The starting design was an antibody Fv that sat against a largely helical face of its target, a SnoaL-like domain-containing protein, and reached across to a neighbouring strand. All structures and binding changes described here were predicted computationally, not observed in experiments.

The target sequence was: MSLEQNKNRAIAFYEMAYNGNPKKAIENFVGKEYIQHNPHVEDGTLGFINYFERMHAEYPNKSIEFVRCIAEGDLVALHTHQTWPDQDEYVTMDFFKFDDNGKICEHWDVIQQISKVSKNLNTMY

The starting design was: VH: QVQLVQSGAEVKKPGASVKVSCKAFGYKVKIGYIHWVRQAPGQGLEWVGWIHFKIGVTNYAQKFQGRVTMTRDTSISTAYMELSRLRSDDTAVYYCARQQSIIGPLDIWGQGTMVTVSS VL: DIQMTQSPSSVSASVGDRVTIACRASESISNYLNWYQQRPGKAPQLLIYAARNLQSGVPSRFSGSGSGTDFTLTINSLQPEDFATYYCQQSVSLSTTFGGGTKLEIK

Binder residues are labelled HC (heavy chain) or LC (light chain) and numbered sequentially along each chain, not by an antibody scheme. Residues without a chain label belong to the target.

CDR-H2 spanned helix and strand. HC Trp50 and HC Asn59 lay against Asn8, HC Val57 covered Lys7, Asn8 and Ile11, and HC Thr58 hydrogen-bonded to Glu4 and Asn8. Toward the strand, HC Ile55 met a hydrophobic patch and HC Lys54 formed a salt bridge with Glu65. Glu15 was held by hydrogen bonds from HC Tyr33 and the backbone of HC Ile102, while HC Ile103 rested on Met16 and Asn21. The light chain completed the site through LC Tyr32, LC Val92 and LC Leu94. Each mutant was compared with the parent sequence, meaning the best design up to that point.

Following HC Val57Asp/Ser101Lys, the Fv was predicted to bind far more weakly than the starting design, and the swaps were discarded. The mutant could not be placed reliably on the target. HC Ser101 had only grazed Glu15 and Asn19, whereas HC Val57 had been well seated on the helix. A carboxylate beside nonpolar Ile11 and near acidic Glu4 was a plausible liability, although the two swaps were not separated.

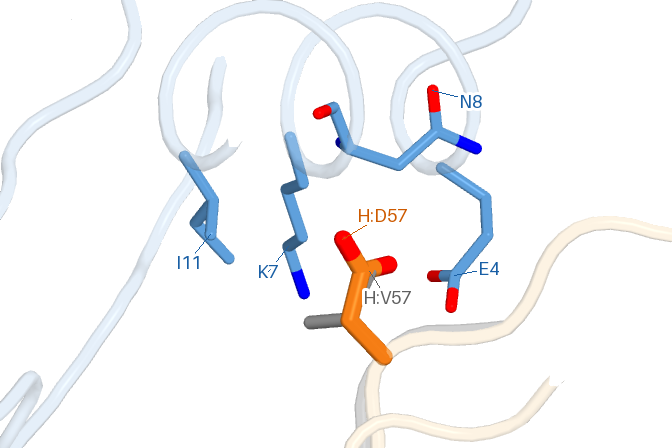
HC Val57Asp is laid onto the earlier design's pose, with the old side chain in gray, the new one in orange, and target residues Glu4, Lys7, Asn8 and Ile11 in blue. In every panel, a dashed line is a polar contact in that particular model; the description keeps to bonds found in a majority of the models.

In silico, LC Val92Gln lowered affinity for the target, so valine was kept. It had leaned on Lys24 while its backbone hydrogen-bonded to Asn28. Glutamine also bonded to Asn28 but gave up Lys24, and elsewhere HC Asn59 parted from Asn8 and HC Ile102 from Met16. A compact nonpolar group may have suited the aliphatic stem of the lysine better than a flexible amide did.

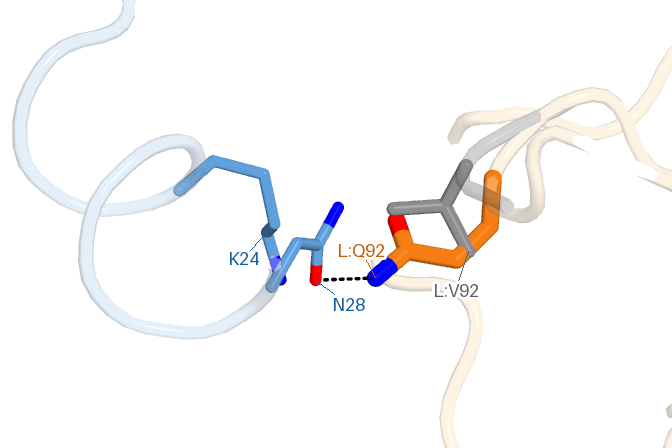
LC Val92Gln is shown with target residues Lys24 and Asn28.

With HC Gln100Tyr/LC Val92Ile in place, the modelled binder fell far short of the parent sequence, which was retained. HC Gln100 had brushed Glu15, and tyrosine found no lasting partner. LC Ile92 still met Lys24 but lacked the backbone bond to Asn28, while HC Ile103 came away from Met16 and Asn21. The added bulk may have displaced CDR-H3, and either swap could have contributed.

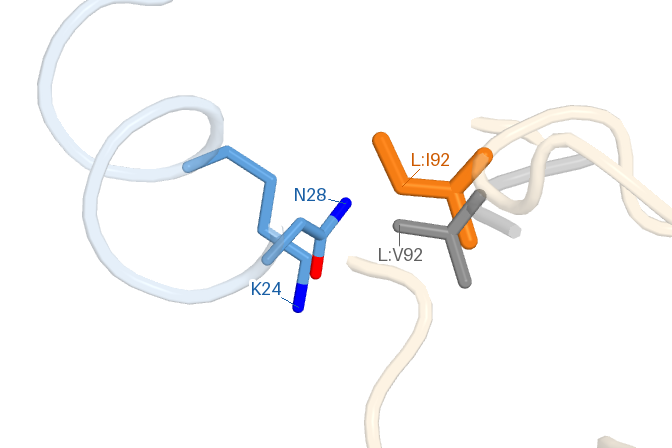
LC Val92Ile is shown with target residues Lys24 and Asn28.

Once HC Ser101Lys/Ile103Met was made, the predicted interaction was strengthened, and this mutant became the parent sequence. HC Lys101, like the serine, only skimmed Glu15 and Asn19. HC Met103 kept the contact with Met16 and reached Lys24 in place of Asn21, perhaps because an unbranched, flexible side chain followed the surface more easily. Lysine may also have benefited from the negative charge of Glu15. Neither swap could be credited alone, but the tolerance of lysine here pointed to HC Asp57 as the likelier problem in the first mutant.

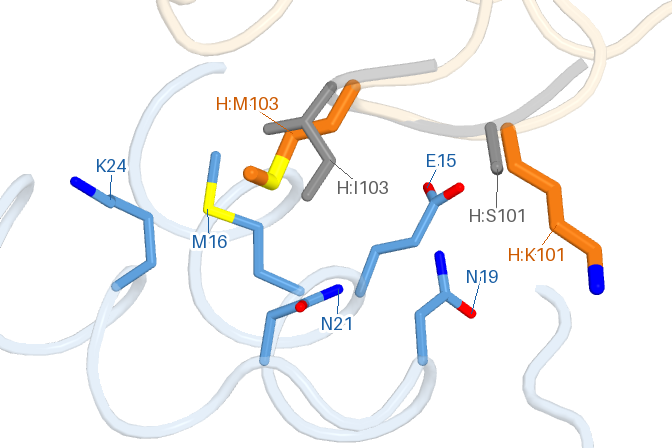
HC Ser101Lys/Ile103Met is shown with target residues Glu15, Met16, Asn19, Asn21 and Lys24.

Following HC Ile55Val/Thr58Asn, the Fv was expected to bind more weakly, and the pair was not adopted. HC Ile55 had touched Ile11, Phe66 and Val67, and valine exchanged Val67 for Cys69. HC Asn58 preserved the backbone bonds to Glu4 and Asn8, but its side chain merely rested on Glu4, to which threonine had hydrogen-bonded. HC Val57 also lost Cys69, and LC Leu94 lost Asn8. Removal of the threonine hydroxyl was one reasonable explanation.

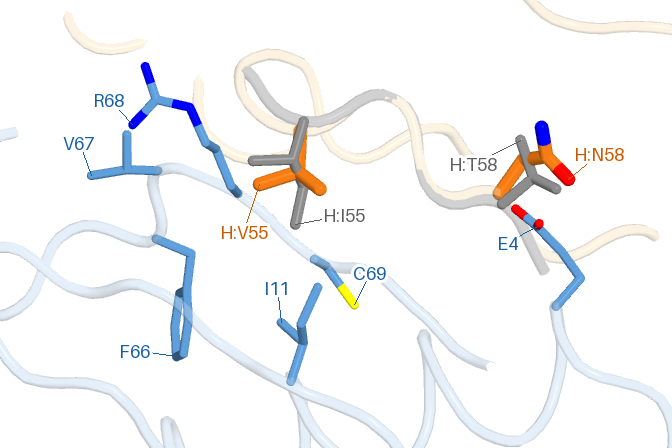
HC Ile55Val/Thr58Asn is shown with target residues Glu4, Ile11, Phe66, Val67 and Cys69.

In silico, HC Ile55Val/LC Ser30Asp raised affinity, and both swaps entered the parent sequence. HC Val55 now lay along Phe66, Val67 and Cys69, leaving Ile11. LC Ser30 had made no sustained contact, whereas aspartate formed a salt bridge with Lys24, despite the like charge of nearby Glu27. Since the same valine had appeared in both a weaker and a stronger mutant, its partner swap probably made the difference, here through the new ion pair.

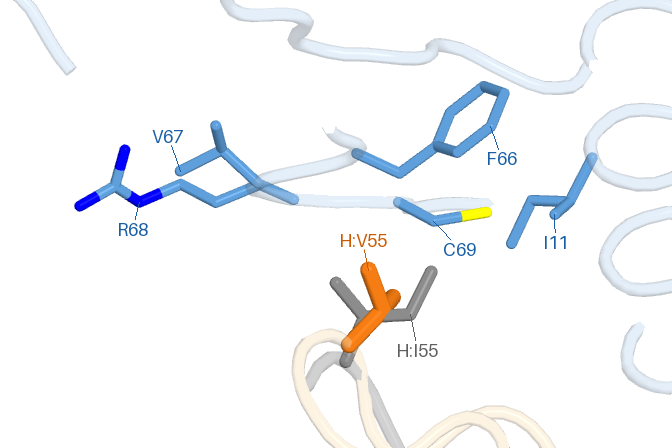
HC Ile55Val is shown with target residues Ile11, Phe66, Val67, Arg68 and Cys69.

With HC Ile102Pro/LC Tyr32Leu in place, the binder was predicted to underperform the parent sequence by a wide margin and was set aside. No dependable binding arrangement emerged. HC Ile102 had covered Ala12, Glu15 and Met16, and LC Tyr32 had hydrogen-bonded to Asn21. Proline has no amide hydrogen and restricts the backbone, so it may have broken the main-chain bond to Glu15, while leucine had no hydroxyl to offer Asn21.

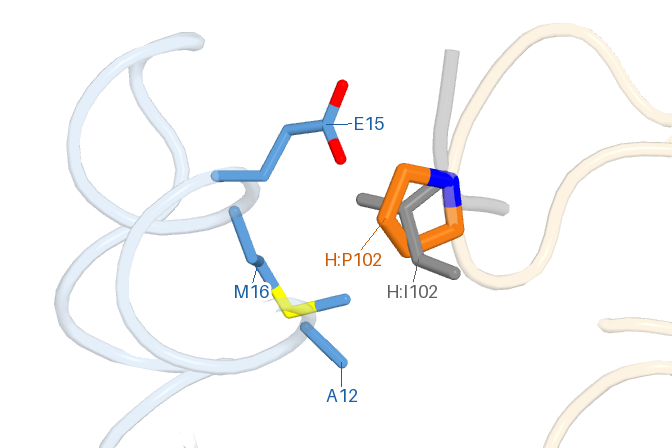
HC Ile102Pro is shown with target residues Ala12, Glu15 and Met16.

Once HC Ile102Asn/Met103Glu was made, the computed interaction was severely undermined, and the parent sequence stood. The mutant's position on the target was too uncertain to yield contacts. The original pair had presented nonpolar surface to Ala12, Glu15, Met16 and Lys24. Making both polar probably raised the cost of shedding water, and the glutamate may also have been repelled by Glu15.

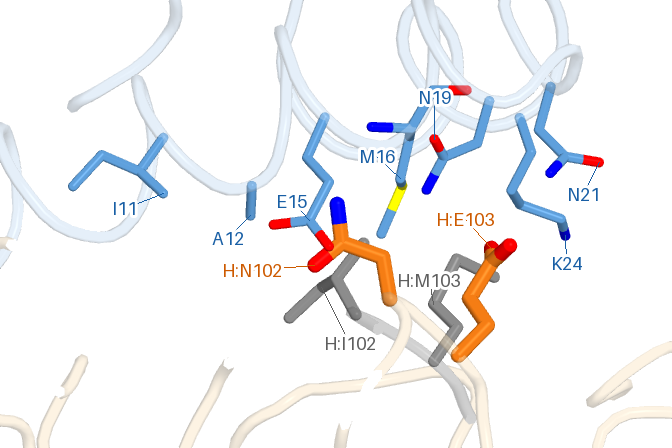
HC Ile102Asn/Met103Glu is laid onto the earlier design's pose beside target residues Ala12, Glu15, Met16, Asn21 and Lys24.

Following HC Val57His/Asn59Tyr, the Fv was predicted to bind much more weakly, and neither swap was kept. HC Val57 had fitted among Lys7, Asn8, Ile11 and Cys69, with HC Asn59 also against Asn8. Two aromatic rings may have overcrowded this close approach to the helix, though there was no trustworthy mutant complex in which to check.

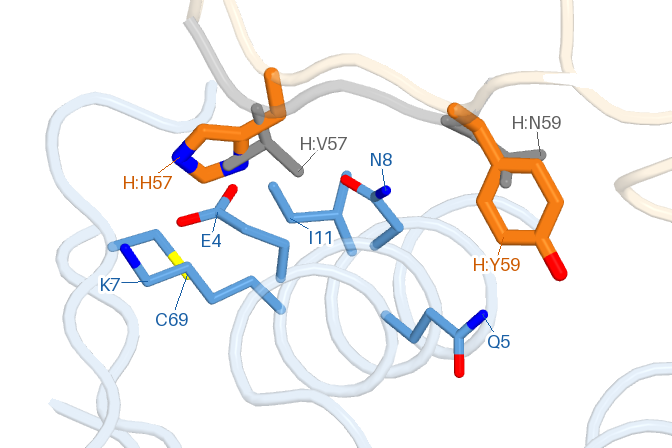
HC Val57His/Asn59Tyr is shown with target residues Glu4, Lys7, Asn8, Ile11 and Cys69.

In silico, HC Val57Thr/LC Asp30Phe reduced affinity and was not carried forward. Threonine, similar to valine in shape but polar, hydrogen-bonded to Asn8 and touched Glu4 and Lys7, leaving Ile11 and Cys69. LC Phe30 gave up the salt bridge to Lys24 and found nothing steady in its place. HC Val55 gained Ile11 and HC Met103 gained Asn28, but HC Thr58 lost a hydrogen bond to Glu4, and the packing of HC Tyr33 on Glu15 and HC Asn59 on Asn8 lapsed. The missing ion pair and the shifted CDR-H2 contacts were both credible causes.

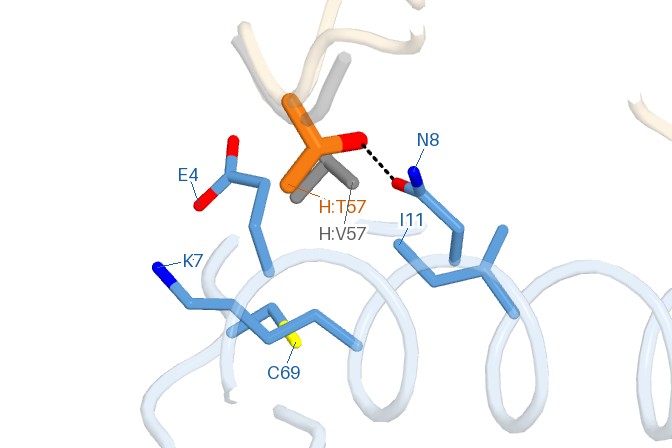
HC Val57Thr is shown with target residues Glu4, Lys7, Asn8, Ile11 and Cys69.

With HC Trp50Asn/Val55Trp in place, the modelled binder trailed far behind the parent sequence and was dropped. It settled into no convincing orientation. One swap removed the large ring that had lain on Asn8, and the other put such a ring where valine had sufficed against Phe66, Val67 and Cys69. A gap at the first site, crowding at the second, or both could have been responsible.

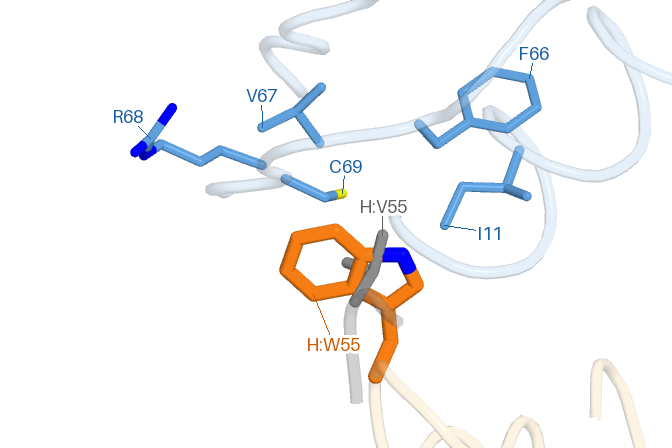
HC Val55Trp is shown with target residues Ile11, Phe66, Val67, Arg68 and Cys69.

Once HC Lys30Asn/Met103Trp was made, the predicted interaction was weakened, leaving the parent sequence unchanged. HC Lys30 had been in marginal contact with Glu65, which asparagine did not maintain. Tryptophan kept Met16 and exchanged Lys24 for Asn28 and Phe29. Although HC Val55 gained Ile11, LC Tyr32 lost its bond to Asn21 and LC Val92 left Lys24. The indole may have won its contacts at the light chain's expense, and removing a positive charge near Glu65 may have added to the cost.

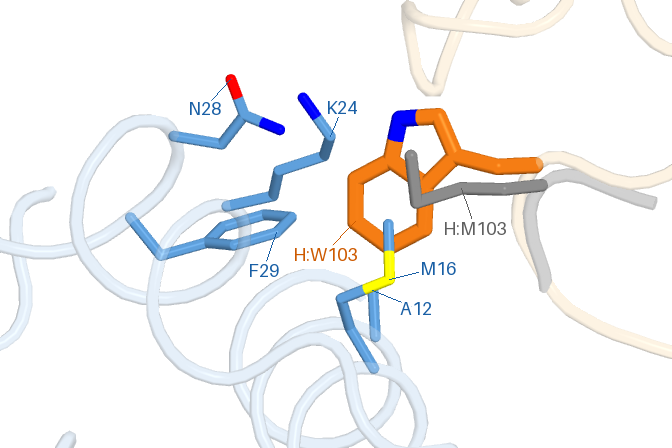
HC Met103Trp is shown with target residues Ala12, Met16, Lys24, Asn28 and Phe29.

Following HC Gln100Met/Ile102Pro, the Fv was expected to bind far more weakly, and the mutant was rejected. Its complex could not be modelled with confidence. HC Gln100 had been peripheral to Glu15, whereas HC Ile102 had engaged it with both side chain and backbone. A second large loss with proline, now beside a different swap, supported the inference that this backbone needed to remain able to donate a hydrogen bond.

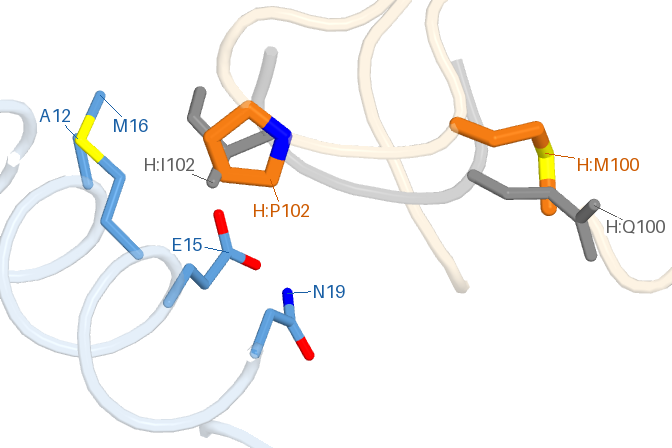
HC Gln100Met/Ile102Pro is shown with target residues Ala12, Glu15, Met16 and Asn19.

With HC Gly56Asn/LC Tyr32Val in place, the binder was predicted to roughly match the parent sequence, which was kept. HC Asn56 stayed at the fringe of Glu4, as glycine had. LC Val32 lost the hydrogen bond to Asn21 and made no regular contact. That bond therefore seemed to contribute little, which further implicated proline in the earlier HC Ile102Pro/LC Tyr32Leu mutant.

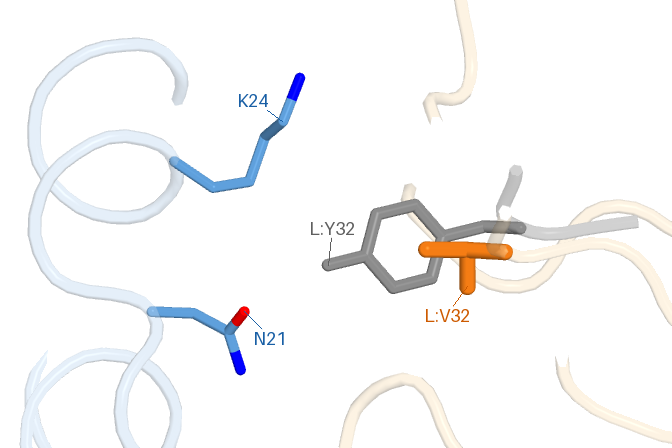
LC Tyr32Val is shown with target residues Asn21 and Lys24.

In silico, HC Gln99Gly increased affinity and was taken into the parent sequence. Neither glutamine nor glycine made sustained contact with the target, so direct contacts did not explain the gain. Nearby HC Lys101, however, now settled against Asn19. Glycine may have given CDR-H3 the room or backbone freedom to seat itself better.

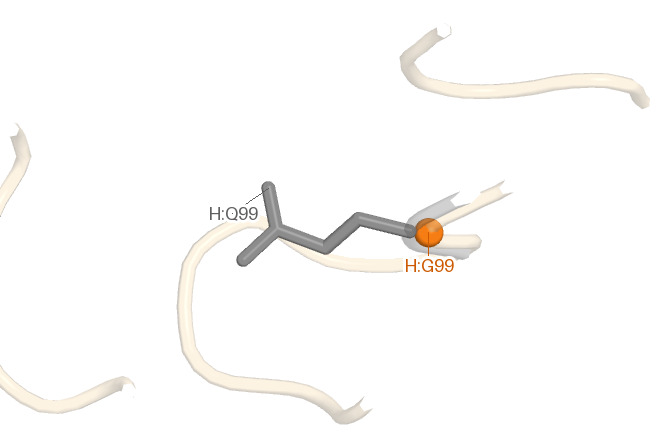
HC Gln99Gly is shown, with no target residue close enough to be drawn.

Once HC Ile102Asn/LC Leu94Ser was made, the computed interaction was greatly weakened, and the swaps were not retained. HC Asn102 preserved isoleucine's contacts with Ala12 and Glu15, including the backbone bond, and HC Lys54 gained Val67. LC Leu94 had nestled among Arg9, Ala12 and Phe29, whereas serine scarcely reached Ala12. Vacating this patch was the most visible cause, although burying a polar asparagine could have been costly even with its contacts intact.

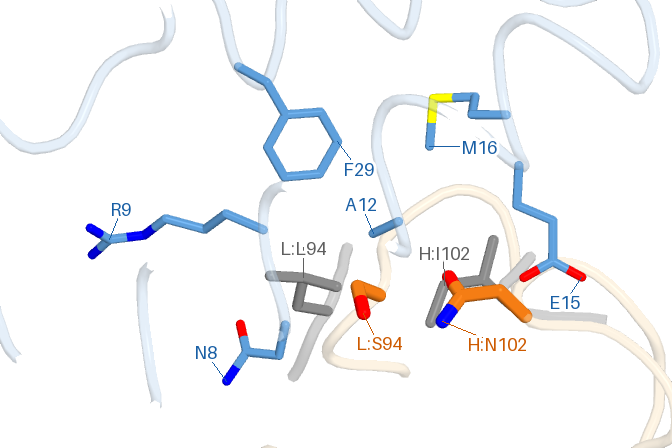
HC Ile102Asn/LC Leu94Ser is shown with target residues Arg9, Ala12, Glu15, Met16 and Phe29.

The best design overall carried HC Ile55Val/Gln99Gly/Ser101Lys/Ile103Met and LC Ser30Asp. It was predicted to bind far better than the starting design, and its interface was modelled with confidence.

Its sequence was: VH: QVQLVQSGAEVKKPGASVKVSCKAFGYKVKIGYIHWVRQAPGQGLEWVGWIHFKVGVTNYAQKFQGRVTMTRDTSISTAYMELSRLRSDDTAVYYCARGQKIMGPLDIWGQGTMVTVSS VL: DIQMTQSPSSVSASVGDRVTIACRASESIDNYLNWYQQRPGKAPQLLIYAARNLQSGVPSRFSGSGSGTDFTLTINSLQPEDFATYYCQQSVSLSTTFGGGTKLEIK

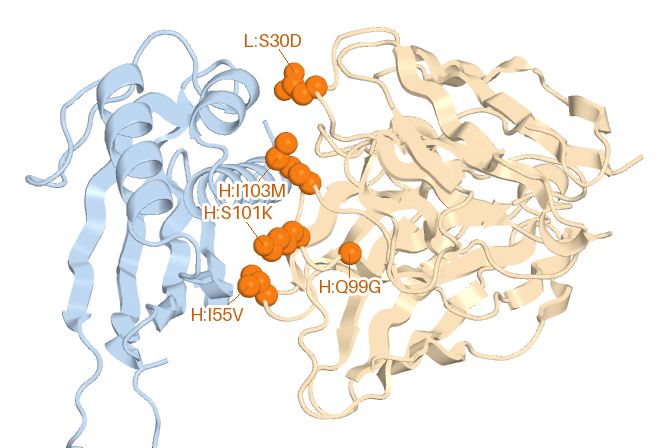
The whole final complex is shown with the target in pale blue, the binder in pale orange, and the side chains that differ from the start as orange spheres.

Taken together, the predictions favored moderately sized nonpolar side chains at the centre of the interface: HC Val55 on the strand at Phe66, Val67 and Cys69, HC Val57 beside Ile11, HC Ile102 over Ala12, HC Met103 on Met16, LC Val92 on Lys24, and LC Leu94 against Phe29. Hydrogen bonds ran from HC Thr58 to Glu4 and Asn8, and from HC Tyr33 and the HC Ile102 backbone to Glu15, while HC Trp50 and HC Asn59 lay against Asn8. At the rim, the favored design offered complementary charges, with LC Asp30 facing Lys24 and HC Lys30 and HC Lys54 facing Glu65. It also had glycine at HC 99, away from the target, and HC Lys101 against Asn19. Mostly on the evidence of paired swaps, the changes to avoid were proline at HC 102, polar or charged replacements in the nonpolar centre, bulky rings at HC 55, 57 and 103, and loss of the hydroxyl at HC 58.